# An Antibody Fv at the Strands of an IS200-like Transposase

An asparagine on a β-strand marks this site on a bacterial transposase IS200-like domain-containing protein. Its amide, able both to donate and to accept hydrogen bonds, sits among tyrosines and aliphatic side chains, with a helix and loops nearby.

Target: MANTYTQIYIQVIFAVQGRQNLIRNDWKDALYKYITGIVKGQNQKLYIVNGIPNHIYILLSLRPAIALSDLVRNIKANSSKFINKRDWIRGKFQWQEGFGAFSPIVFLLR

Starting antibody Fv: VH: QITLKESGPTLVKPTQTLTLTCTVSGFSLDDYYINWIRQPPGKALEWLGVIIEEELKLYNAAFMSRLTITKDNSKNQVVLTMNNMDPVDTATYYCARQEQGTGKLALDYWGQGTLVTVSS VL: DIQMTQSPSSLSASVGDRVTITCKASQDISSNLAWYQQKPGKAPKLLIYDASSRFTGVPDRFSGSGYGTDFTFTISSLQPEDIATYFCQQYPKLSLTFGQGTKLEIK

In silico complex, binder last:
Amino acid sequence: MANTYTQIYIQVIFAVQGRQNLIRNDWKDALYKYITGIVKGQNQKLYIVNGIPNHIYILLSLRPAIALSDLVRNIKANSSKFINKRDWIRGKFQWQEGFGAFSPIVFLLR
Amino acid sequence: QITLKESGPTLVKPTQTLTLTCTVSGFSLDDYYINWIRQPPGKALEWLGVIIEEELKLYNAAFMSRLTITKDNSKNQVVLTMNNMDPVDTATYYCARQEQGTGKLALDYWGQGTLVTVSS
Amino acid sequence: DIQMTQSPSSLSASVGDRVTITCKASQDISSNLAWYQQKPGKAPKLLIYDASSRFTGVPDRFSGSGYGTDFTFTISSLQPEDIATYFCQQYPKLSLTFGQGTKLEIK
Repeated sequence: MANTYTQIYIQVIFAVQGRQNLIRNDWKDALYKYITGIVKGQNQKLYIVNGIPNHIYILLSLRPAIALSDLVRNIKANSSKFINKRDWIRGKFQWQEGFGAFSPIVFLLR
Repeated sequence: QITLKESGPTLVKPTQTLTLTCTVSGFSLDDYYINWIRQPPGKALEWLGVIIEEELKLYNAAFMSRLTITKDNSKNQVVLTMNNMDPVDTATYYCARQEQGTGKLALDYWGQGTLVTVSS
Repeated sequence: DIQMTQSPSSLSASVGDRVTITCKASQDISSNLAWYQQKPGKAPKLLIYDASSRFTGVPDRFSGSGYGTDFTFTISSLQPEDIATYFCQQYPKLSLTFGQGTKLEIK
């Protein structure tokens, strides 16, 4: 065993409600930085965040002390609030209910 | 002054293992990911892989069986190891920088490259 | 894997001409596309990221456009120093792929 803790590497995927193309290029970087801060604030590590106008893709590691669904709920709730406070879109921004979670390429781990 | 520099042997015999070192300065390996890319003479660029963490590396499927990327943050170095070299692996090998945690996932700074020739 | 198909493979143009190069992705990549310039014997340099954003220090004559699967790179007025091979590259997910390149020559 490499250490006494097991880190889980996870790709998380979630979408804008109705798959609307609301995430614009002019503010997506601010959103990505904010999501990074949320993950750091939960004492987890974010490695990559990217997306297209209707989806977010995140590569992160998760320590055993936190449930993935709680982390994702926190990301979605706080990031939607962040977007809405900025008046970047007309109307209310919402994420689609749910998320995908996938193990990335794992040949490097035992 | 962001710099990346590839170093290692320029001539390798078939079946031997290639080891190349990318030495970086002007930024921290904690904040940026290093990719390896190669370019056979007169051909397109081929992505080999990226190191994200000491225990998290992503490799191009075509090379993953013979490829290892490691890093040592204290030395500002990322090391590429490629086993069982063949003459078709003759190429210029580059390391390049990728920003973490942002949508800017393009390769913004590249090393000058090192030509590796695989021949008897 | 997302494949990038670039055209034309080579192009000859005069100084001052408008030059257009295209890339087609095998899947929708939104705006997750970069363009690189590689001069003979040199490493690639990033010109355009996010399909249309110029990287730091890149002259205004270089531009990019497109969304989804079809992308265009334009040099508005070709200069002698623009002799190079130009590559596109996709990055919406974790693996990267490059176009085959377009070799640009001056008449």

Nothing here is measured in a laboratory; every structure and outcome is a computed prediction. Binder residues are labelled heavy or light and numbered sequentially along each chain, rather than by an antibody scheme. Unlabelled residues belong to the target.

At the start, light Asn32 and the backbone of light Tyr91 hydrogen-bond to that asparagine, Asn50, while the heavy loops gather around Tyr47. Each trial is compared with the parent sequence, the best design so far, and its mutations are carried forward only if they improve on it.

## Light CDR3 and heavy CDR2

Swap in light P92V/K93I/L94P and the Fv ends up a stronger predicted binder. Where proline only grazes the target, light Val92 packs against Ile52 and Tyr57 and hydrogen-bonds to Asn50 through its backbone. Light Ile93 also reaches Tyr57, replacing a lysine with no steady partner. These gains apparently outweigh the loss of light Leu94's packing on Ile48 and Leu59. This variant becomes the parent sequence.

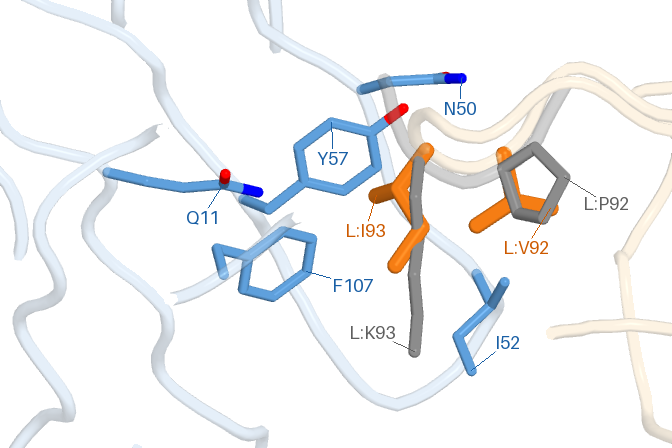
Light P92V/K93I near Asn50, Ile52 and Tyr57, with old side chains gray, new ones orange and target residues blue. In every panel, a dashed line is a polar contact in that particular model; a bond that most other predictions lack is treated as absent in the text.

Heavy E55R/Q98M is expected to raise affinity for the target. The contacts do not explain why: heavy Arg55 touches Tyr9 less than glutamate does, and heavy Met98 gives up a faint contact with Ile48. Elsewhere, light Pro94 settles against Ile48. Both mutations join the parent sequence.

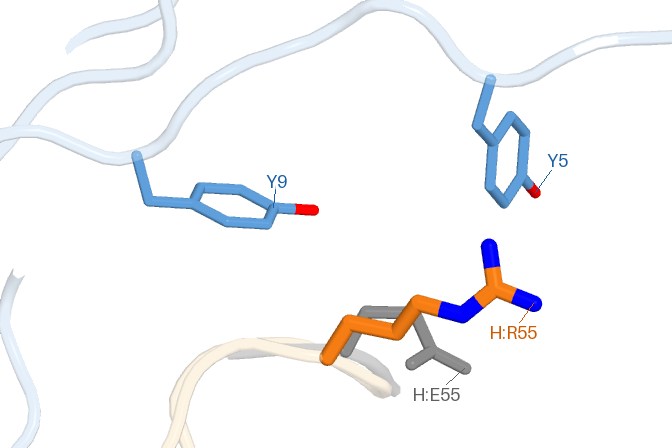
Heavy E55R beside Tyr5 and Tyr9.

After heavy R55W with light Q27I/P94L, the modelled Fv likely binds far more loosely. Tryptophan skims Tyr9 much as arginine does, and light Ile27 loses a marginal contact with Leu109. The clearer change is at light Leu94, which fails to reproduce proline's packing against Ile48 and Phe107.

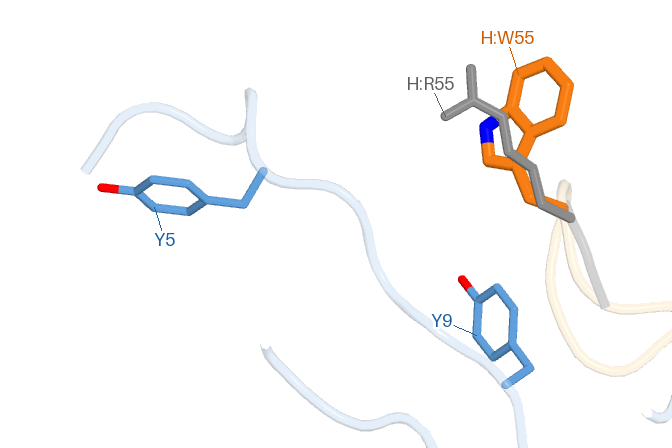
Heavy R55W beside Tyr5 and Tyr9.

## The light loops around Ile52 and Tyr57

With light S30T/I93L, binding is expected to decrease sharply relative to the parent sequence. Threonine adds a hydrogen bond to Lys28, but light Leu93 trades Phe107 and Leu109 for Ile48 and Asn50. Light Tyr91 and light Val92 lose their backbone bonds to Asn50, suggesting that a differently branched side chain may unsettle the loop.

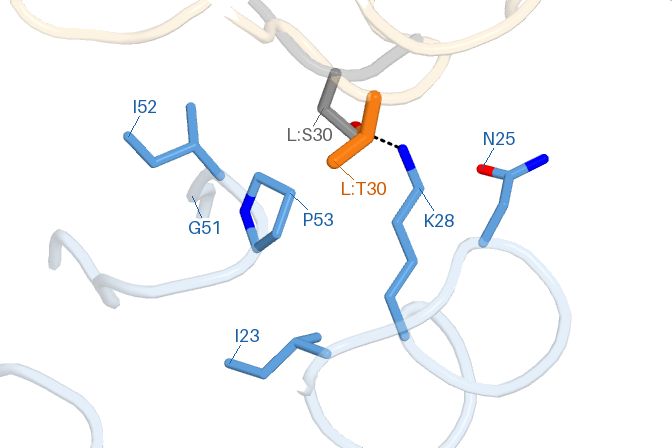
Light S30T near Lys28, Ile52 and Pro53.

Swap in light I93K/P94Y and the prediction is a much weaker binder. Lysine abandons Tyr57, Phe107 and Leu109, a hydrophobic patch probably ill suited to its charge. Tyrosine keeps proline's contact with Ile48 but misses Phe107, and light Val92 loses its bond to Asn50.

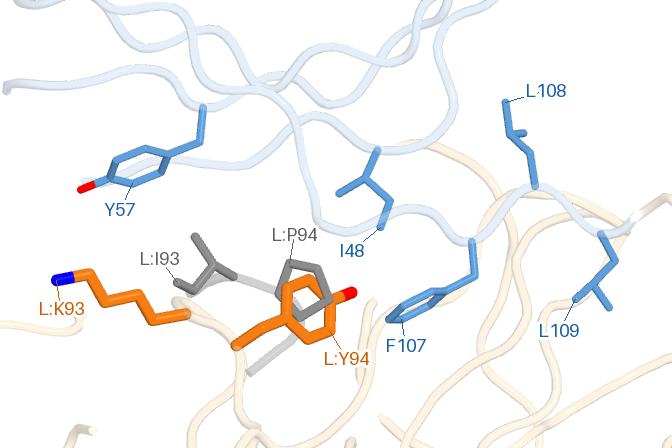
Light I93K/P94Y near Ile48, Tyr57, Phe107 and Leu109.

## Heavy CDR3 and light CDR1 along the strand and helix

Heavy T102R with light S30V/S31G is expected to lower affinity greatly. Arginine keeps Tyr32 but leaves Val49 for Lys33, a potentially repulsive neighbour. Light Val30 adds packing on Pro53, while light Gly31 lacks the hydroxyl that bonds to Asn25 and Lys28.

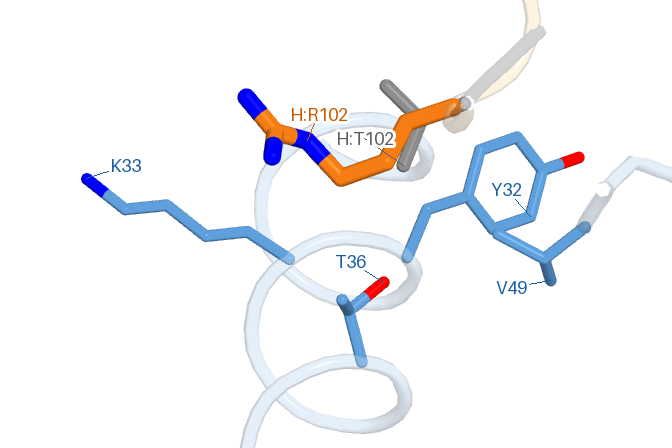
Heavy T102R near Tyr32, Lys33 and Val49.

After heavy Q100F/G103F with light S31Y, the Fv is predicted to bind far more loosely. Heavy Phe100 finds no steady partner, and the loop's backbone bonds to Tyr47 and Val49 disappear, perhaps because bulky rings prevent a close approach. Light Tyr31 rests on Asn25 without serine's hydrogen bonds.

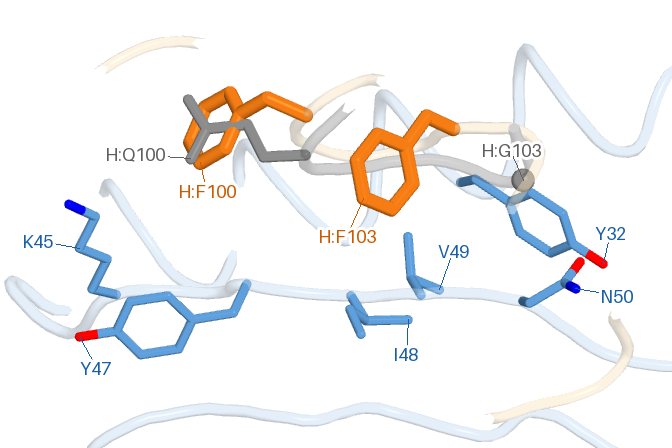
Heavy Q100F/G103F near Tyr32, Tyr47 and Val49.

For heavy I52D/G103F, binding is expected to fall far below that of the parent sequence. No reliable pose emerges, so the new contacts are unknown. Plausibly, aspartate cannot replace isoleucine's nonpolar packing on Tyr47, and phenylalanine hinders the backbone bond that glycine makes with Val49.

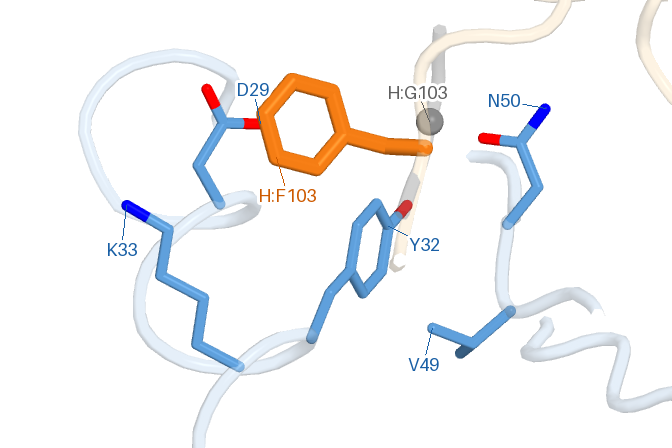
Heavy G103F, drawn with Tyr32, Val49 and Asn50.

Swap in heavy L105Y with light P94T and the Fv is predicted to bind much like the parent sequence. Tyrosine keeps Ile48, adds Asn50 and hydrogen-bonds to the Val49 backbone, while heavy Lys104 gains a salt bridge to Asp29. However, threonine loses proline's packing, and heavy Gly101 loses its backbone bonds. Gains and losses seem to cancel, and neither mutation is kept.

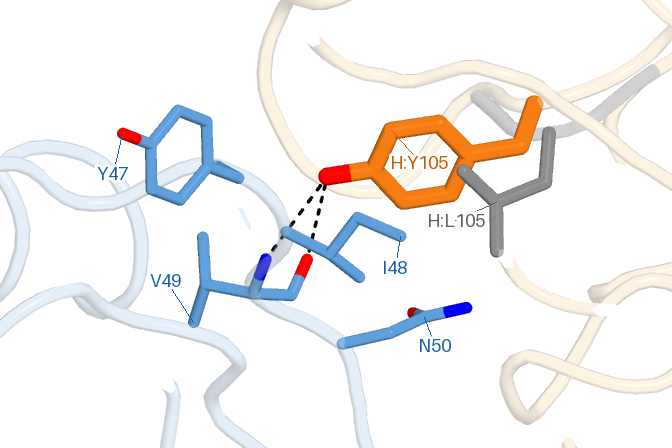
Heavy L105Y beside Ile48, Val49 and Asn50.

## The aromatic flanks at Tyr47 and Phe107

Heavy E53F with light I93A is expected to lower affinity markedly. Phenylalanine packs against Tyr9 and Tyr47 but cannot accept their hydrogen bonds as glutamate does. Alanine appears too short to reach Tyr57, Phe107 and Leu109. Either loss could account for the result.

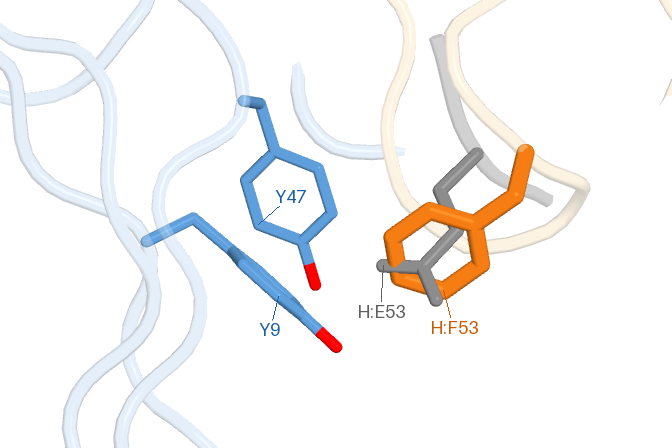
Heavy E53F beside Tyr9 and Tyr47.

After heavy K57T with light P94K, the modelled Fv likely binds more loosely. Threonine gives up only glancing contacts with Pro104 and Ile105. The light chain probably matters more: its new lysine leaves Ile48 and Phe107, and light Val92 loses both its Asn50 bond and its Ile52 packing.

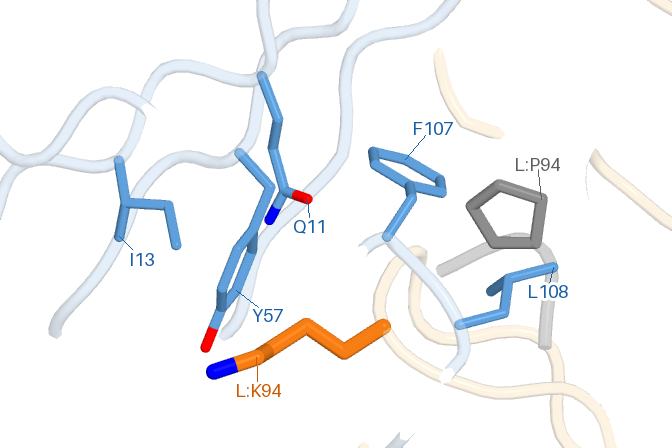
Light P94K near Gln11, Tyr57 and Phe107, with the old binder laid onto the new pose.

## The polar contacts at Asn50, Asn25 and Lys28

Once heavy G101R and light S30D/Y91L are introduced, binding is expected to decrease steeply. Light Asp30 gains a salt bridge to Lys28, and light Leu91 retains the backbone bond to Asn50. The damage more likely lies in heavy CDR3, where arginine forfeits glycine's backbone bonds to Tyr47 and Val49, and heavy Thr102 loses its packing.

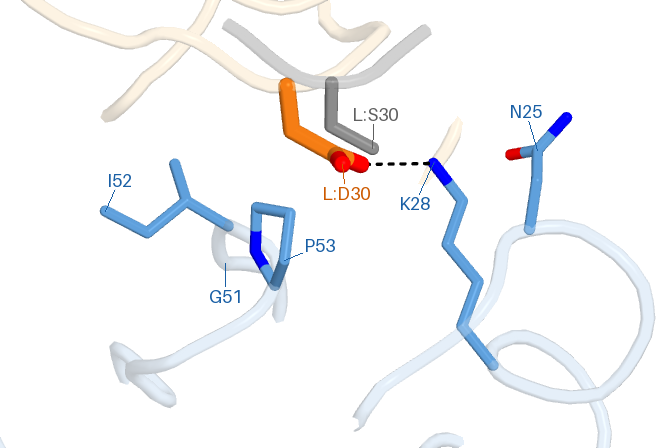
Light S30D near Lys28, Ile52 and Pro53.

Swap in light N32L/P94L and the Fv ends up a far weaker predicted binder. Light Leu32 is close to asparagine in size and still touches Asn50, but it has no side-chain amide to bond with that residue or the Gly51 backbone. Light Leu94 again loses proline's packing.

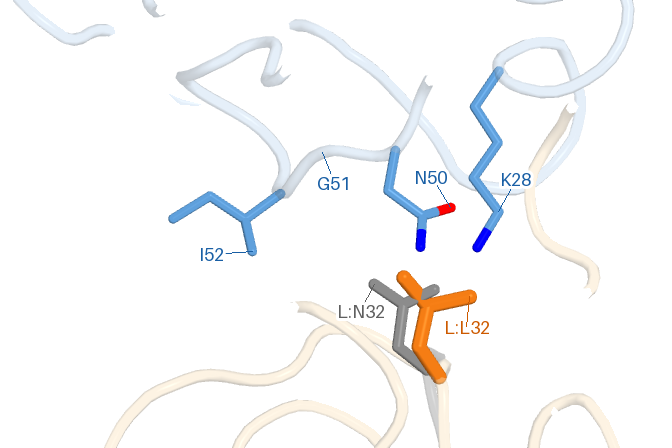
Light N32L beside Asn50 and Gly51.

Light S31T/Y91R is expected to lower affinity. Threonine preserves a hydroxyl and the bonds to Asn25 and Lys28, although light Tyr67 slips off Asn25. Light Arg91 loses the backbone bond to Asn50, making it the likelier cause.

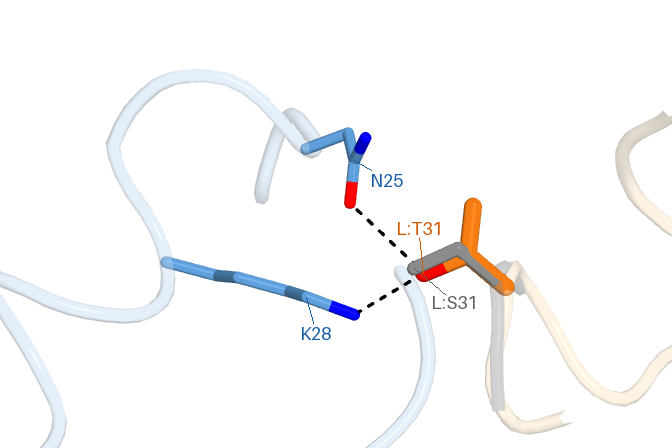
Light S31T beside Asn25 and Lys28.

After light N32S/Y91H, the Fv is predicted to bind more loosely. Histidine keeps the backbone bond to Asn50, but serine, though polar, seems too short to reproduce asparagine's bonds to Asn50 and Gly51. Light CDR3 also loses packing on Ile48 and Ile52.

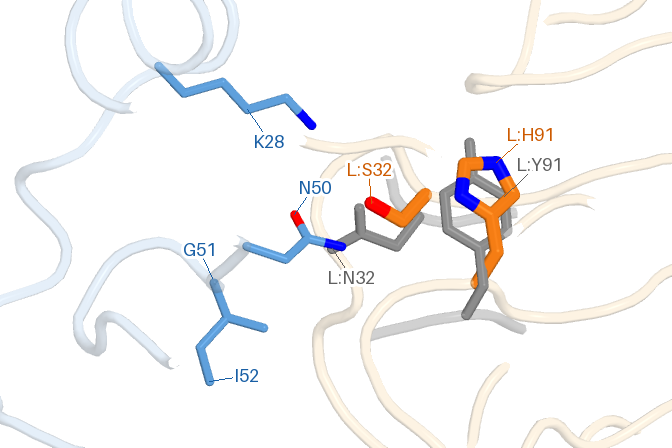
Light N32S/Y91H near Lys28, Asn50 and Gly51.

## The nonpolar surface around Ile48

With light S31Q/I93V, binding is expected to decrease relative to the parent sequence. Glutamine keeps the hydrogen bond to Asn25 but loses that to Lys28. Valine, a carbon shorter than isoleucine, holds Tyr57 and Phe107 but misses Leu109, and neighbouring light Pro94 leaves Ile48.

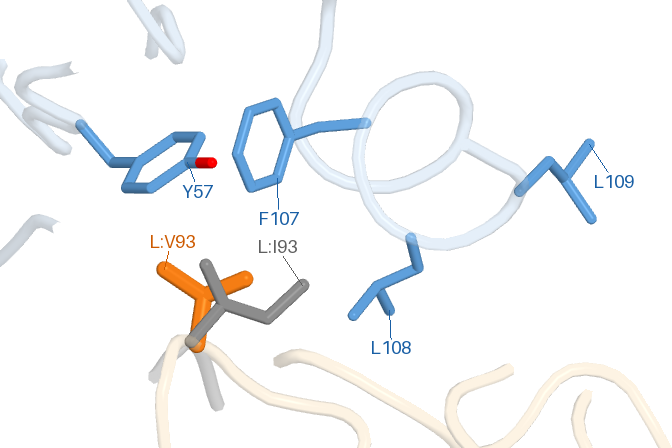
Light I93V near Tyr57, Phe107 and Leu109.

Swap in heavy R55Y/L105I and the computed result is a weaker binder. Tyrosine packs against Tyr9 more fully than arginine does, but heavy Ile105 only brushes Ile48. Branching nearer the backbone may spoil the fit that leucine achieves there.

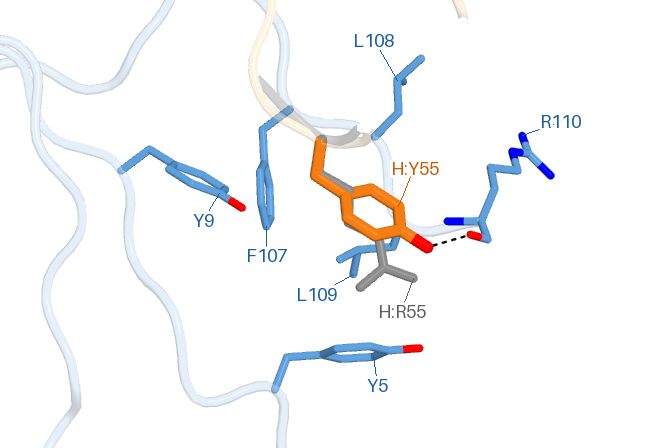
Heavy R55Y near Tyr5, Tyr9 and Phe107.

Heavy Y33A with light P94E is expected to reduce affinity. Alanine removes tyrosine's packing on Tyr47 and Ile48 and its hydrogen bond to the Tyr47 backbone. Glutamate, like lysine at this position, leaves Ile48 and Phe107, and light Val92 again loses its bond to Asn50.

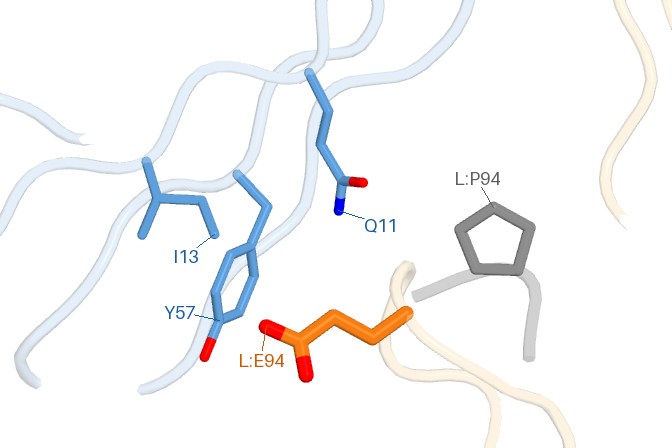
Light P94E near Gln11, Ile13 and Tyr57, with the old binder laid onto the new pose.

## The interface as a whole

The best design combines light P92V/K93I/L94P with heavy E55R/Q98M. It is predicted to bind far better than the starting Fv, and its interface is modelled with moderate confidence.

Final design: VH: QITLKESGPTLVKPTQTLTLTCTVSGFSLDDYYINWIRQPPGKALEWLGVIIEERLKLYNAAFMSRLTITKDNSKNQVVLTMNNMDPVDTATYYCARMEQGTGKLALDYWGQGTLVTVSS VL: DIQMTQSPSSLSASVGDRVTITCKASQDISSNLAWYQQKPGKAPKLLIYDASSRFTGVPDRFSGSGYGTDFTFTISSLQPEDIATYFCQQYVIPSLTFGQGTKLEIK

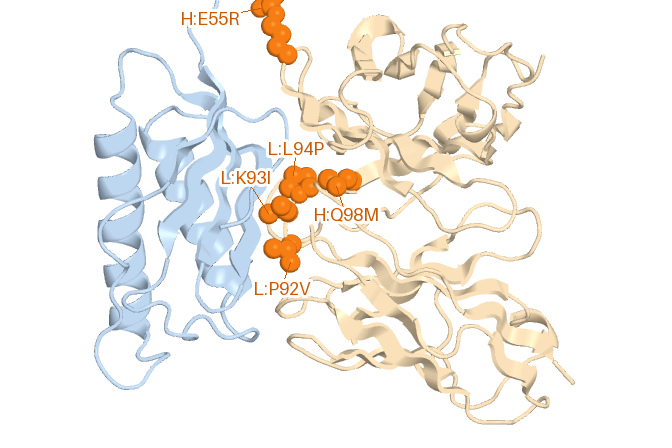
The final complex, with the target pale blue, the binder pale orange and side chains that differ from the start as orange spheres.

Because no mutation is tried alone, preferences at single positions remain inferences. Along the target strand, the predictions favor close backbone pairing: heavy Gly101 and heavy Gly103 bond to its main chain, while the backbones of light Tyr91 and light Val92 hold Asn50. They also favor polar side chains of suitable reach, with light Asn32 for Asn50 and Gly51, light Ser31 for Asn25 and Lys28, and heavy Glu53 for Tyr9 and Tyr47.

Around these bonds, the favored packing depends on shape. Light Ile93 spans Tyr57, Phe107 and Leu109, light Pro94 and heavy Leu105 meet Ile48, and heavy Tyr33 covers Tyr47. Tyrosine at heavy 105 is tolerated together with threonine at light 94. The predictions argue against bulk at the heavy CDR3 glycines, charge at light 93 or 94, and shortening or rebranching the fitted aliphatic side chains. An extra salt bridge or peripheral contact seldom appears to repay the loss of hydrogen bonds to the strand.